Engineer: An arginine on one helix stands out at this site, among aromatic side chains and near a loop that runs into a strand. The target is an ABM domain-containing protein from Leptospira, and the binder is a nanobody.

Target: MKQVGFFLPNDSIFKNSVPMIVVVSSYKVLEEKIEEFKKASQEMAKESTESEEGVLRLDVLQGDGDPGRFLFMEIYKNETARKQHLESPQFISWRRAVPEWFSQGSTSIQYIPVHIDFK

Starting nanobody: QVQLVETGGGLVQAGGSLRLSCVASGGIDNIAYVGWFRQAPGKERDFVAGISIGDGNTYYQDSVKGRFTISRDNAKNTVYLQMNSLKPEDTAVYYCKAVKWPSPYSSQVDVVWGRGTLVTVSS

The predicted pose of the binder on its target:
């Protein structure tokens, strides 16, 4: 019989809990570099979610109808986890590879989660 | 706040040479990459040459390899494009592009373009 996870009792209070960090970034790349950017970003995202416990999600999305537009949806356990990700070898490798491929400046907006499902 | 000014364009006969300059000013810290692009009338802007500021690696479009050389002078905040053996098909407006990370740990990128400088290569 497989054990099912259980919840902490209702009398637990997490005085030092730190909220999740959600960051949405938008990038625009040169048309001739789309496939390189996809591959580099997929590799960085996969390595990050596999090797960094604090990276809960890193989705790389491509604009349907604007194929040079990309959106990264990034969910971190807390701010410390985000800082650790930005210092990770795979993110640093990504940062070194991609600058020549950008056609425009990017945006990054941090969000406070109101509701997140991981089902 | 980074500003880029290209100079050195002009009219030259085929086989001649020109040196373009891209002078960067303003918030120049953390520039990761500087590149030259060109756009002929009615065409898309094409990559020509680039330099990665951190490691100094250079990159060239195949059609200019061996004829063009990108270099930098950190003391003058200037990136150069030496163009030799110019051909009529090199005629274009040449633009300098800088890519900057605002801080060492930023995932946000800034891209700045210069106004361009015209190069005309006559037959």
């Amino acid at each position: 019989m497989k054990q099912v996870g259980f919840f902490l009792p209702n009398d637990s209070i997490f005085k030092n809990s730190v909220p999740m960090i959600v960051v949405v970034s938008s990038y625009k790349v040169l048309e001739e570099k789309i496939e390189e950017f996809k591959k580099a970003s997929q590799e960085m995202a996969k390595e990050s979610t596999e090797s960094e416990e604090g990276v809960l999600r890193l989705d790389v999305l491509q604009g349907d109808g604007d194929p040079g537009r990309f959106l990264f949806m990034e969910i971190y356990k807390n701010e410390t986890a985000r800082k650790q990700h930005l210092e990770s070898p795979q993110f640093i490798s990504w940062r070194r590879a991609v600058p020549e491929w950008f056609s425009q400046g990017s945006t990054s907006i941090q969000y406070i989660p109101v509701h997140i499902d991981f089902k | 706040q980074v500003q880029l000014v290209e100079t050195g364009g002009g009219l030259v006969q085929a086989g001649g040479s020109l040196r373009l300059s891209c002078v960067a000013s303003g918030g120049i810290d953390n520039i990761a990459y500087v590149g030259w692009f060109r756009q002929a009338p009615g065409k898309e802007r094409d990559f020509v040459a680039g330099i990665s500021i951190g490691d100094g690696n250079t990159y060239y479009q195949d059609s200019v390899k061996g004829r063009f050389t990108i270099s930098r002078d950190n003391a003058k905040n200037t990136v150069y494009l030496q163009m030799n053996s110019l051909k009529p098909e090199d005629t274009a407006v040449y633009y300098c592009k800088a890519v900057k990370w605002p801080s060492p740990y930023s995932s946000q990128v800034d891209v700045v373009w210069g106004r361009g400088t015209l190069v005309t290569v006559s037959s």

How do they meet?

Analyst: The structures and changes in binding are all computed, not measured. Numbering runs sequentially along each chain, without an antibody scheme. That arginine is the target's Arg95, which hydrogen-bonds to the backbone of the binder's CDR3 loop. CDR3 also covers the target's Pro99 and backbone-pairs with its Ser106.

Engineer: Each round modifies the best design so far, so substitutions always refer to the binder. What does p.Pro102Leu/p.Asp110Thr do?

Analyst: It is expected to enhance affinity, and both substitutions carry forward. In CDR3, position 102 makes no lasting contact either way, and 110 still only grazes target Gly105. Packing against target Phe102 and Leu86 actually recedes, so the contacts don't explain the gain.

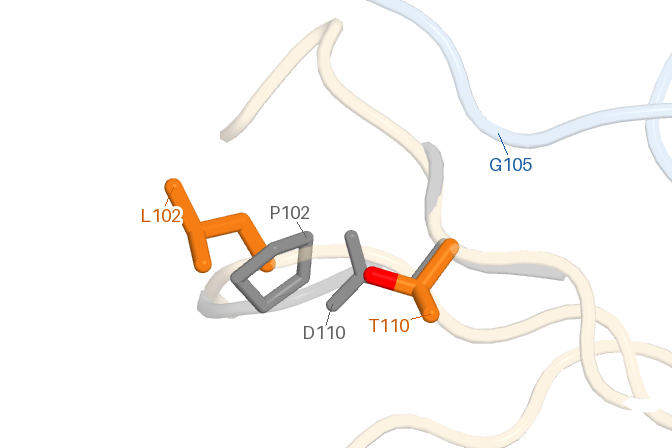
p.Pro102Leu/p.Asp110Thr near target Gly105, with old side chains gray, new ones orange and target residues blue. Dashes in these pictures mark polar contacts in a single prediction; the discussion ignores those that don't recur across predictions.

Engineer: And p.Trp101Tyr/p.Ser107Gln?

Analyst: That is expected to reduce affinity sharply. Gln107 adds hydrogen bonds to target Ser25, Glu74 and Arg82, and Tyr101 adds one to the target's Arg95 backbone. But the smaller ring loses tryptophan's contact with target Trp94 and Val98. New polar bonds may not repay lost hydrophobic burial.

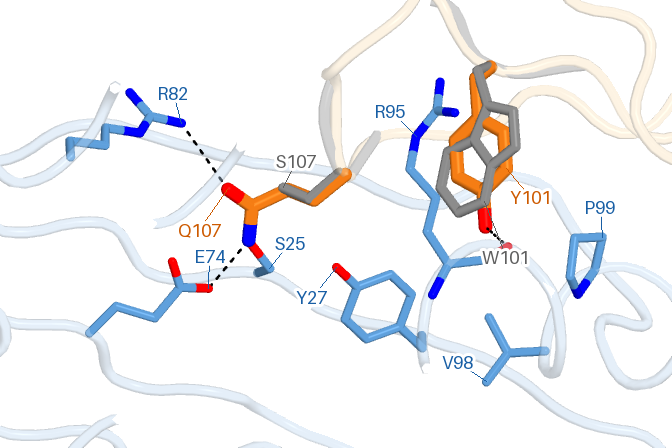
p.Trp101Tyr/p.Ser107Gln with target Ser25, Glu74, Arg82, Arg95 and Val98.

Engineer: What about p.Ser103Glu/p.Ser106Trp?

Analyst: A large reduction in affinity is expected. Both serines had backbone hydrogen bonds to target Arg95. Now Glu103 has no stable contact, Trp106 merely leans on the arginine, and the binder's Pro104 loses its bond too. Larger side chains probably distort this turn.

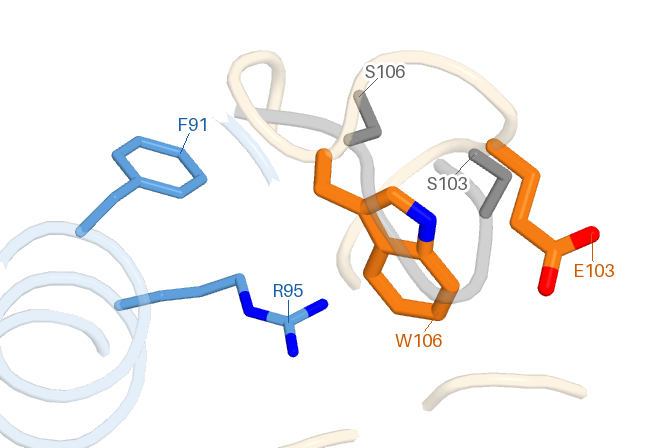
p.Ser103Glu/p.Ser106Trp with target Phe91 and Arg95.

Engineer: How does p.Lys97Leu/p.Val109Asn fare?

Analyst: It is expected to reduce affinity greatly, with no reliable pose, so I can only reason from the old contacts. Lys97 donated a hydrogen bond to the target's Phe102 backbone, which leucine's side chain cannot do. Asn109 brings a polar amide where valine lay against that phenylalanine.

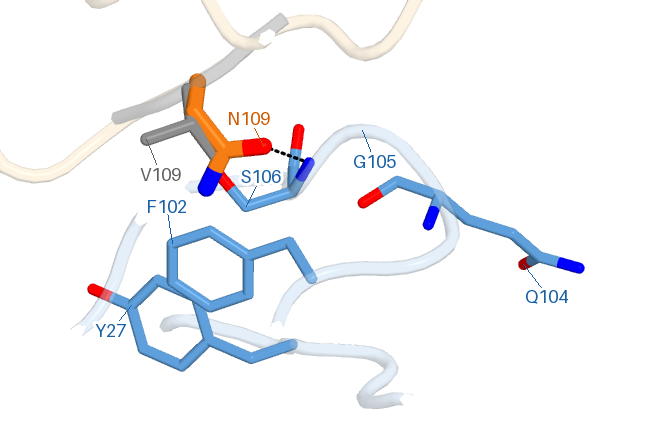
p.Val109Asn with target Phe102, Gly105 and Ser106.

Engineer: What happens with p.Tyr33Leu/p.Val99Ile?

Analyst: Expected affinity drops steeply, and the binder's placement becomes uncertain. Tyr33 in CDR1 and Val99 in CDR3 both rested on target Pro99, with the tyrosine also touching Glu100. Either losing the flat ring or adding a carbon at 99 could spoil that fit.

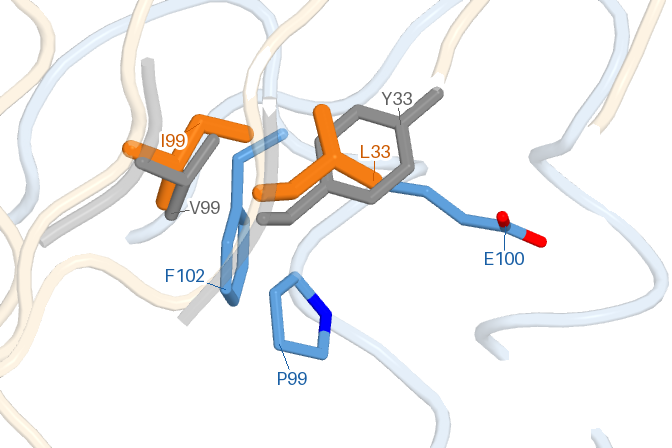
p.Tyr33Leu/p.Val99Ile with target Pro99, Glu100 and Phe102.

Engineer: And p.Gln108Glu/p.Val109Phe?

Analyst: This pair is expected to reduce affinity considerably. Glu108 settles against target Ser108, and Phe109 keeps the backbone pairing while reaching target Tyr27. However, the binder's Ser107 loses its bond to Tyr27, and its Trp101 leaves target Trp94 and Val98. The added bulk may displace the loop.

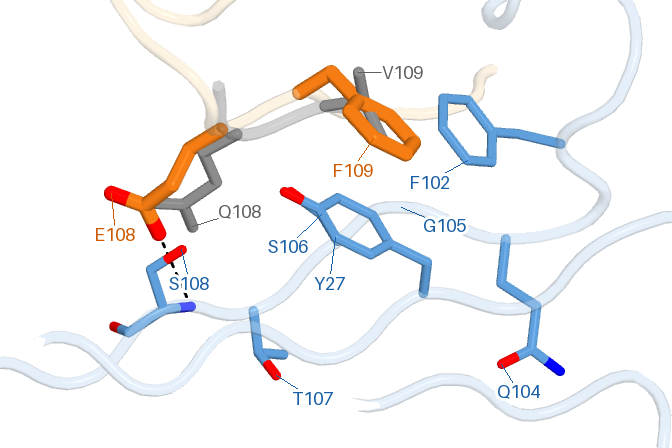
p.Gln108Glu/p.Val109Phe with target Tyr27, Phe102, Ser106 and Ser108.

Engineer: What of p.Ser107Thr/p.Val111Phe?

Analyst: Affinity is expected to fall a long way, and no dependable complex emerges. Ser107 sat against target Phe91, its backbone bonded to Tyr27, while Val111 lay along the target loop from Phe102 to Gly105. Both replacements are larger, so crowding is plausible at either spot.

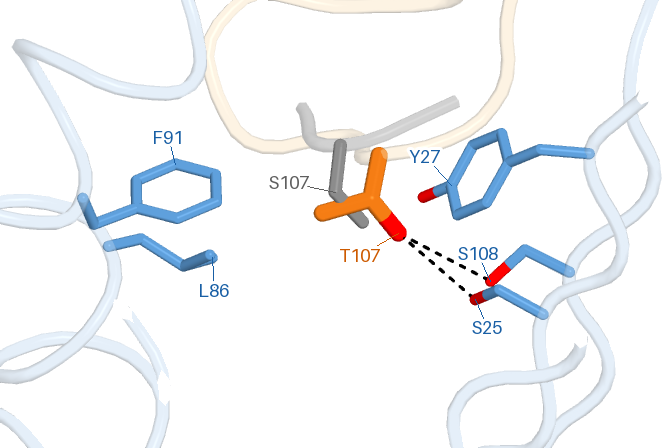
p.Ser107Thr with target Tyr27, Leu86 and Phe91.

Engineer: How about p.Val99Tyr/p.Trp101Asp?

Analyst: It is expected to reduce affinity heavily, leaving the pose unresolved. Aspartate puts a small charged group where tryptophan covered a largely nonpolar stretch of target helix, and tyrosine may not fit valine's place on target Pro99.

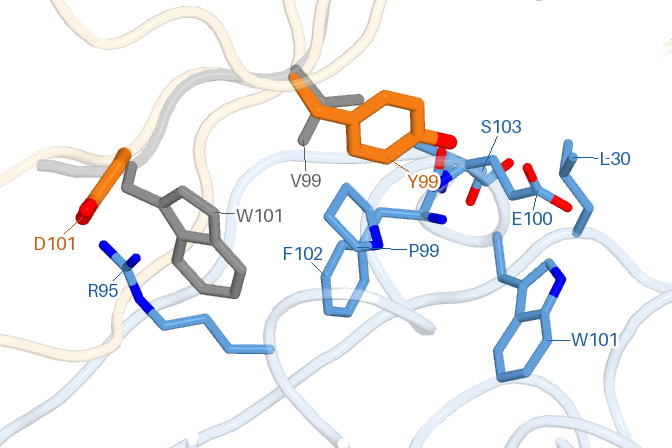
p.Val99Tyr/p.Trp101Asp overlaid on the earlier pose, with target Arg95, Pro99 and Phe102.

Engineer: And p.Trp101Asp/p.Val111Ser?

Analyst: A severe loss of affinity is expected, again without a trustworthy pose. Besides removing the tryptophan, this shrinks the surface that position 111 offers the target loop. Asp101 is the shared suspect in these two rounds, though it never appears alone.

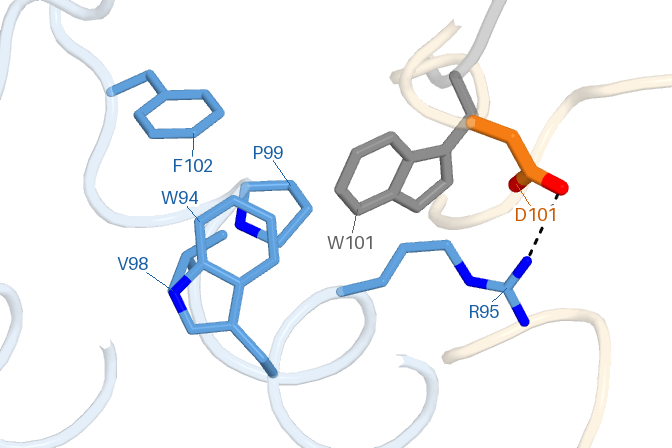
p.Trp101Asp with target Trp94, Arg95, Val98 and Pro99.

Engineer: What does p.Pro104Asn/p.Val109Arg give?

Analyst: A much lower expected affinity, and no convincing arrangement. Proline stiffened the turn that bonds to target Arg95, and asparagine may loosen it. Arginine brings length and charge to valine's compact seat by target Phe102.

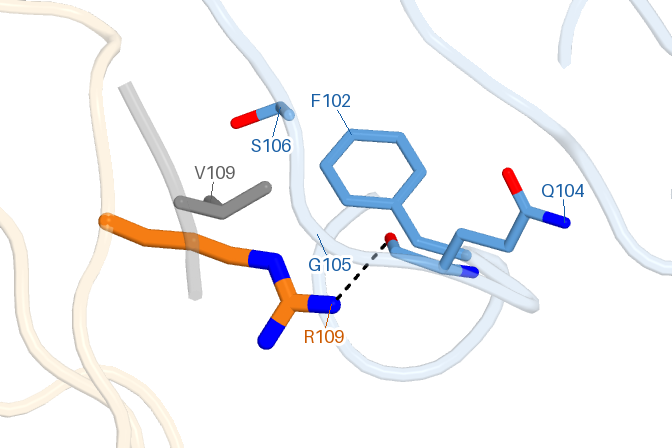
p.Pro104Asn's partner, p.Val109Arg, with target Phe102, Gly105 and Ser106.

Engineer: And p.Ala32Arg/p.Thr110Leu?

Analyst: These are expected to reduce affinity. Arg32 in CDR1 touches target Pro99 as alanine did, Leu110 still just brushes target Gly105, and the binder's Trp101 regains target Phe102. The contacts offer no clear reason for the decline.

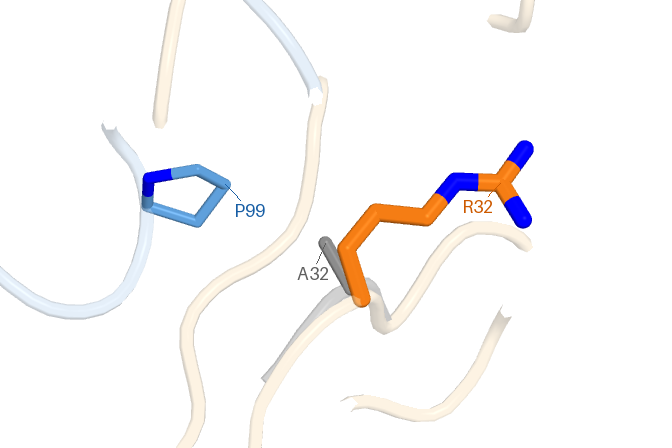
p.Ala32Arg with target Pro99.

Engineer: What about p.Ser52Lys/p.Ser103Gly?

Analyst: The pair is expected to enhance affinity and joins the best design so far. Ser52 in CDR2 had no persistent contact, whereas the longer lysine hydrogen-bonds to the target's Arg96 backbone. Gly103 keeps the backbone bond to target Arg95 and may ease the turn. Either could account for the gain.

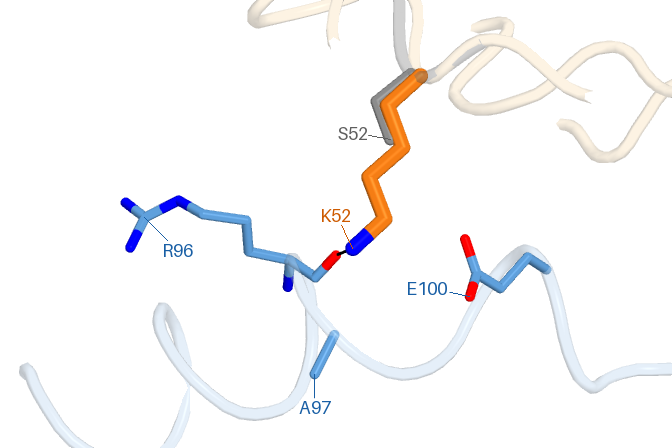
p.Ser52Lys with target Arg96, Ala97 and Glu100.

Engineer: How does p.Lys97Phe/p.Val111Trp do?

Analyst: It is expected to reduce affinity drastically, with no credible pose. Phenylalanine cannot replace lysine's hydrogen bonds to the backbone of target Glu100 and Phe102, and tryptophan may be too large to lie along the target loop.

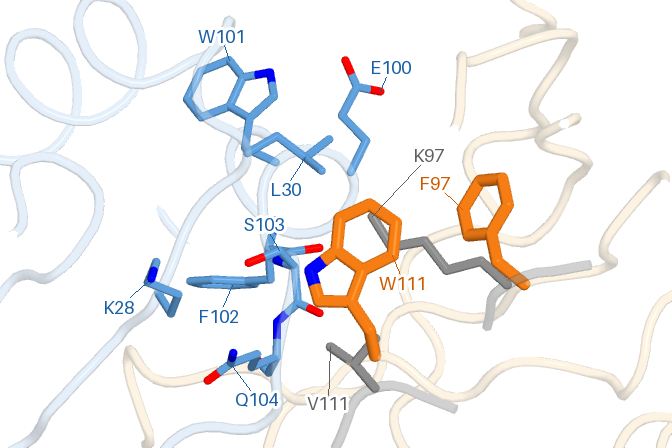
p.Lys97Phe/p.Val111Trp overlaid on the earlier pose, with target Glu100, Phe102 and Gln104.

Engineer: And p.Gly103Ser/p.Gln108Leu?

Analyst: A reduction in affinity is expected. The restored serine still bonds to target Arg95, and Leu108 touches target Ser108 as glutamine did. The binder's framework Trp113 gains a hydrogen bond, but its Trp101 loses target Trp94 and Val98, and its Tyr105 loses target Glu87. That suggests a shifted CDR3.

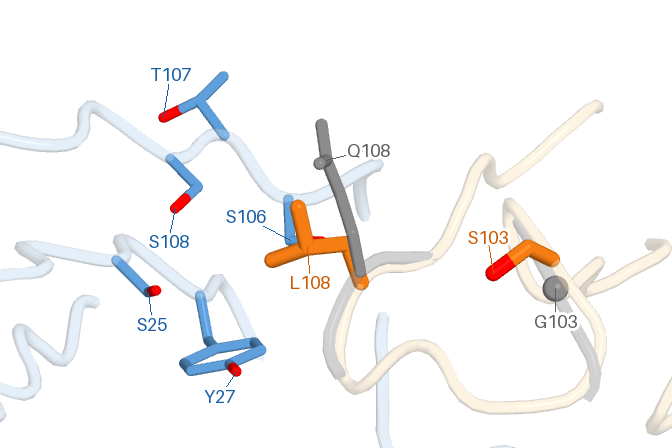
p.Gly103Ser/p.Gln108Leu with target Ser106, Thr107 and Ser108.

Engineer: What follows from p.Lys52Asp/p.Trp101Glu?

Analyst: Expected affinity plunges, and the docking is uncertain. Aspartate cannot donate lysine's hydrogen bond to the target's Arg96 backbone, and glutamate gives up tryptophan's broad surface. Both acids might also be repelled by target Glu100.

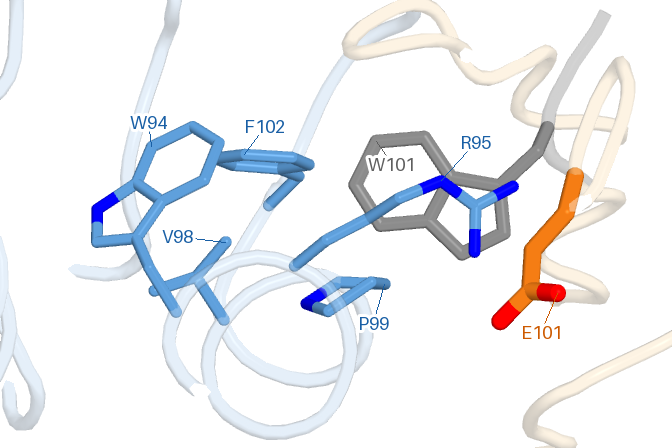
p.Trp101Glu with target Trp94, Arg95, Val98 and Pro99.

Engineer: And p.Val99Tyr/p.Thr110Arg?

Analyst: That is expected to reduce affinity substantially, with no settled pose. Thr110 hardly met the target, so suspicion falls more on fitting tyrosine against target Pro99, although the arginine could contribute.

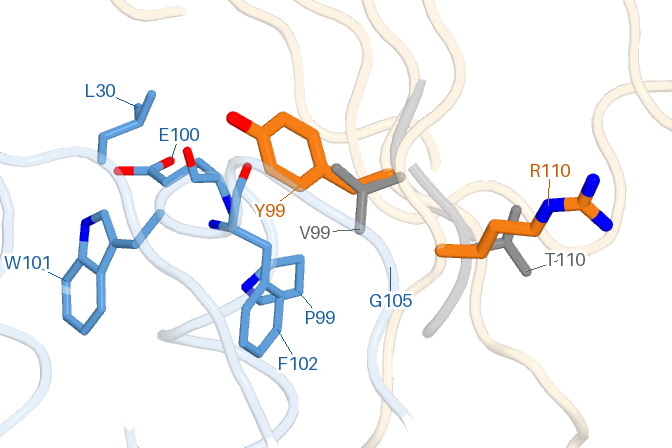
p.Val99Tyr/p.Thr110Arg overlaid on the earlier pose, with target Pro99 and Gly105.

Engineer: How about p.Tyr33Lys/p.Val109Thr?

Analyst: A major drop in affinity is expected, and the complex cannot be placed with confidence. Lysine removes the ring from target Pro99. Threonine matches valine's shape but brings a hydroxyl toward target Phe102, where burying it could be costly.

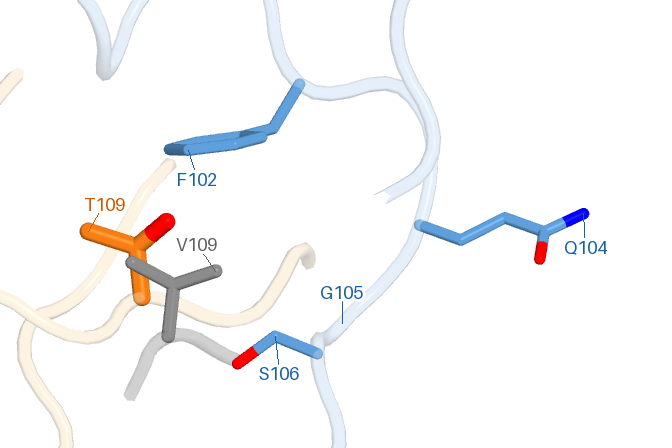
p.Val109Thr overlaid on the earlier pose, with target Phe102, Gly105 and Ser106.

Engineer: And p.Pro104Gln/p.Gln108Asn?

Analyst: This is expected to reduce affinity. Gln104 keeps the backbone bond to target Arg95, while Asn108 stays against target Ser108 and adds a hydrogen bond to target Ser106. The contacts don't account for the loss, though proline's rigidity may be missed.

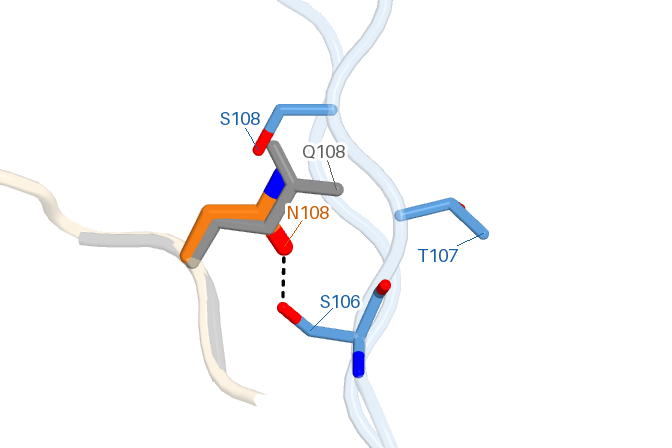
p.Gln108Asn with target Ser106, Thr107 and Ser108.

Engineer: Which design is best overall?

Analyst: The one carrying p.Ser52Lys/p.Pro102Leu/p.Ser103Gly/p.Asp110Thr. It is expected to enhance affinity greatly over the start, and its modelled interface is moderately confident.

Final nanobody: QVQLVETGGGLVQAGGSLRLSCVASGGIDNIAYVGWFRQAPGKERDFVAGIKIGDGNTYYQDSVKGRFTISRDNAKNTVYLQMNSLKPEDTAVYYCKAVKWLGPYSSQVTVVWGRGTLVTVSS

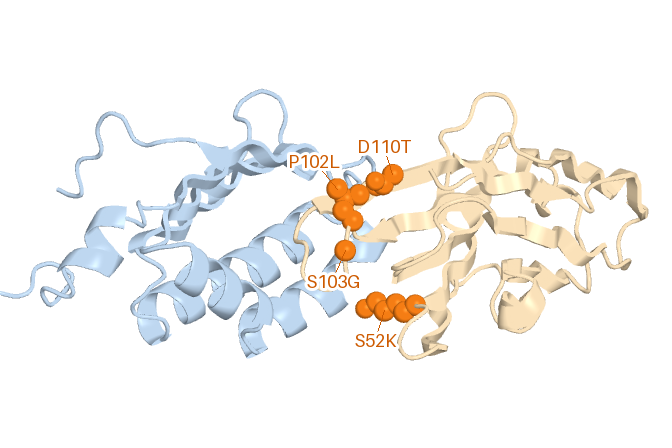
The final complex, with the target pale blue, the binder pale orange and side chains that differ from the start as orange spheres.

Engineer: What does this target want from a binder?

Analyst: Substitutions came in pairs, so individual preferences are inferences. The predictions favor a large aromatic, Trp101, on the target helix from Trp94 to Pro99, with the binder's Tyr33 and Val99 also against that proline. They favor a compact turn of Gly103, Pro104 and Ser106 that presents its backbone to target Arg95, followed by a small Ser107 beside target Phe91.

Along the target's Phe102 to Ser106 stretch, they favor small nonpolar side chains, Val109 and Val111, with 109 also pairing through its backbone. Lysines at binder positions 97 and 52 suit the target's exposed backbone carbonyls.

They argue against acids at binder position 101, extra bulk at 99, 106 or 107, and larger or more polar replacements for Val109 and Val111. Above all, they disfavor gaining new contacts at the expense of the tryptophan's packing or the backbone bonds to target Arg95.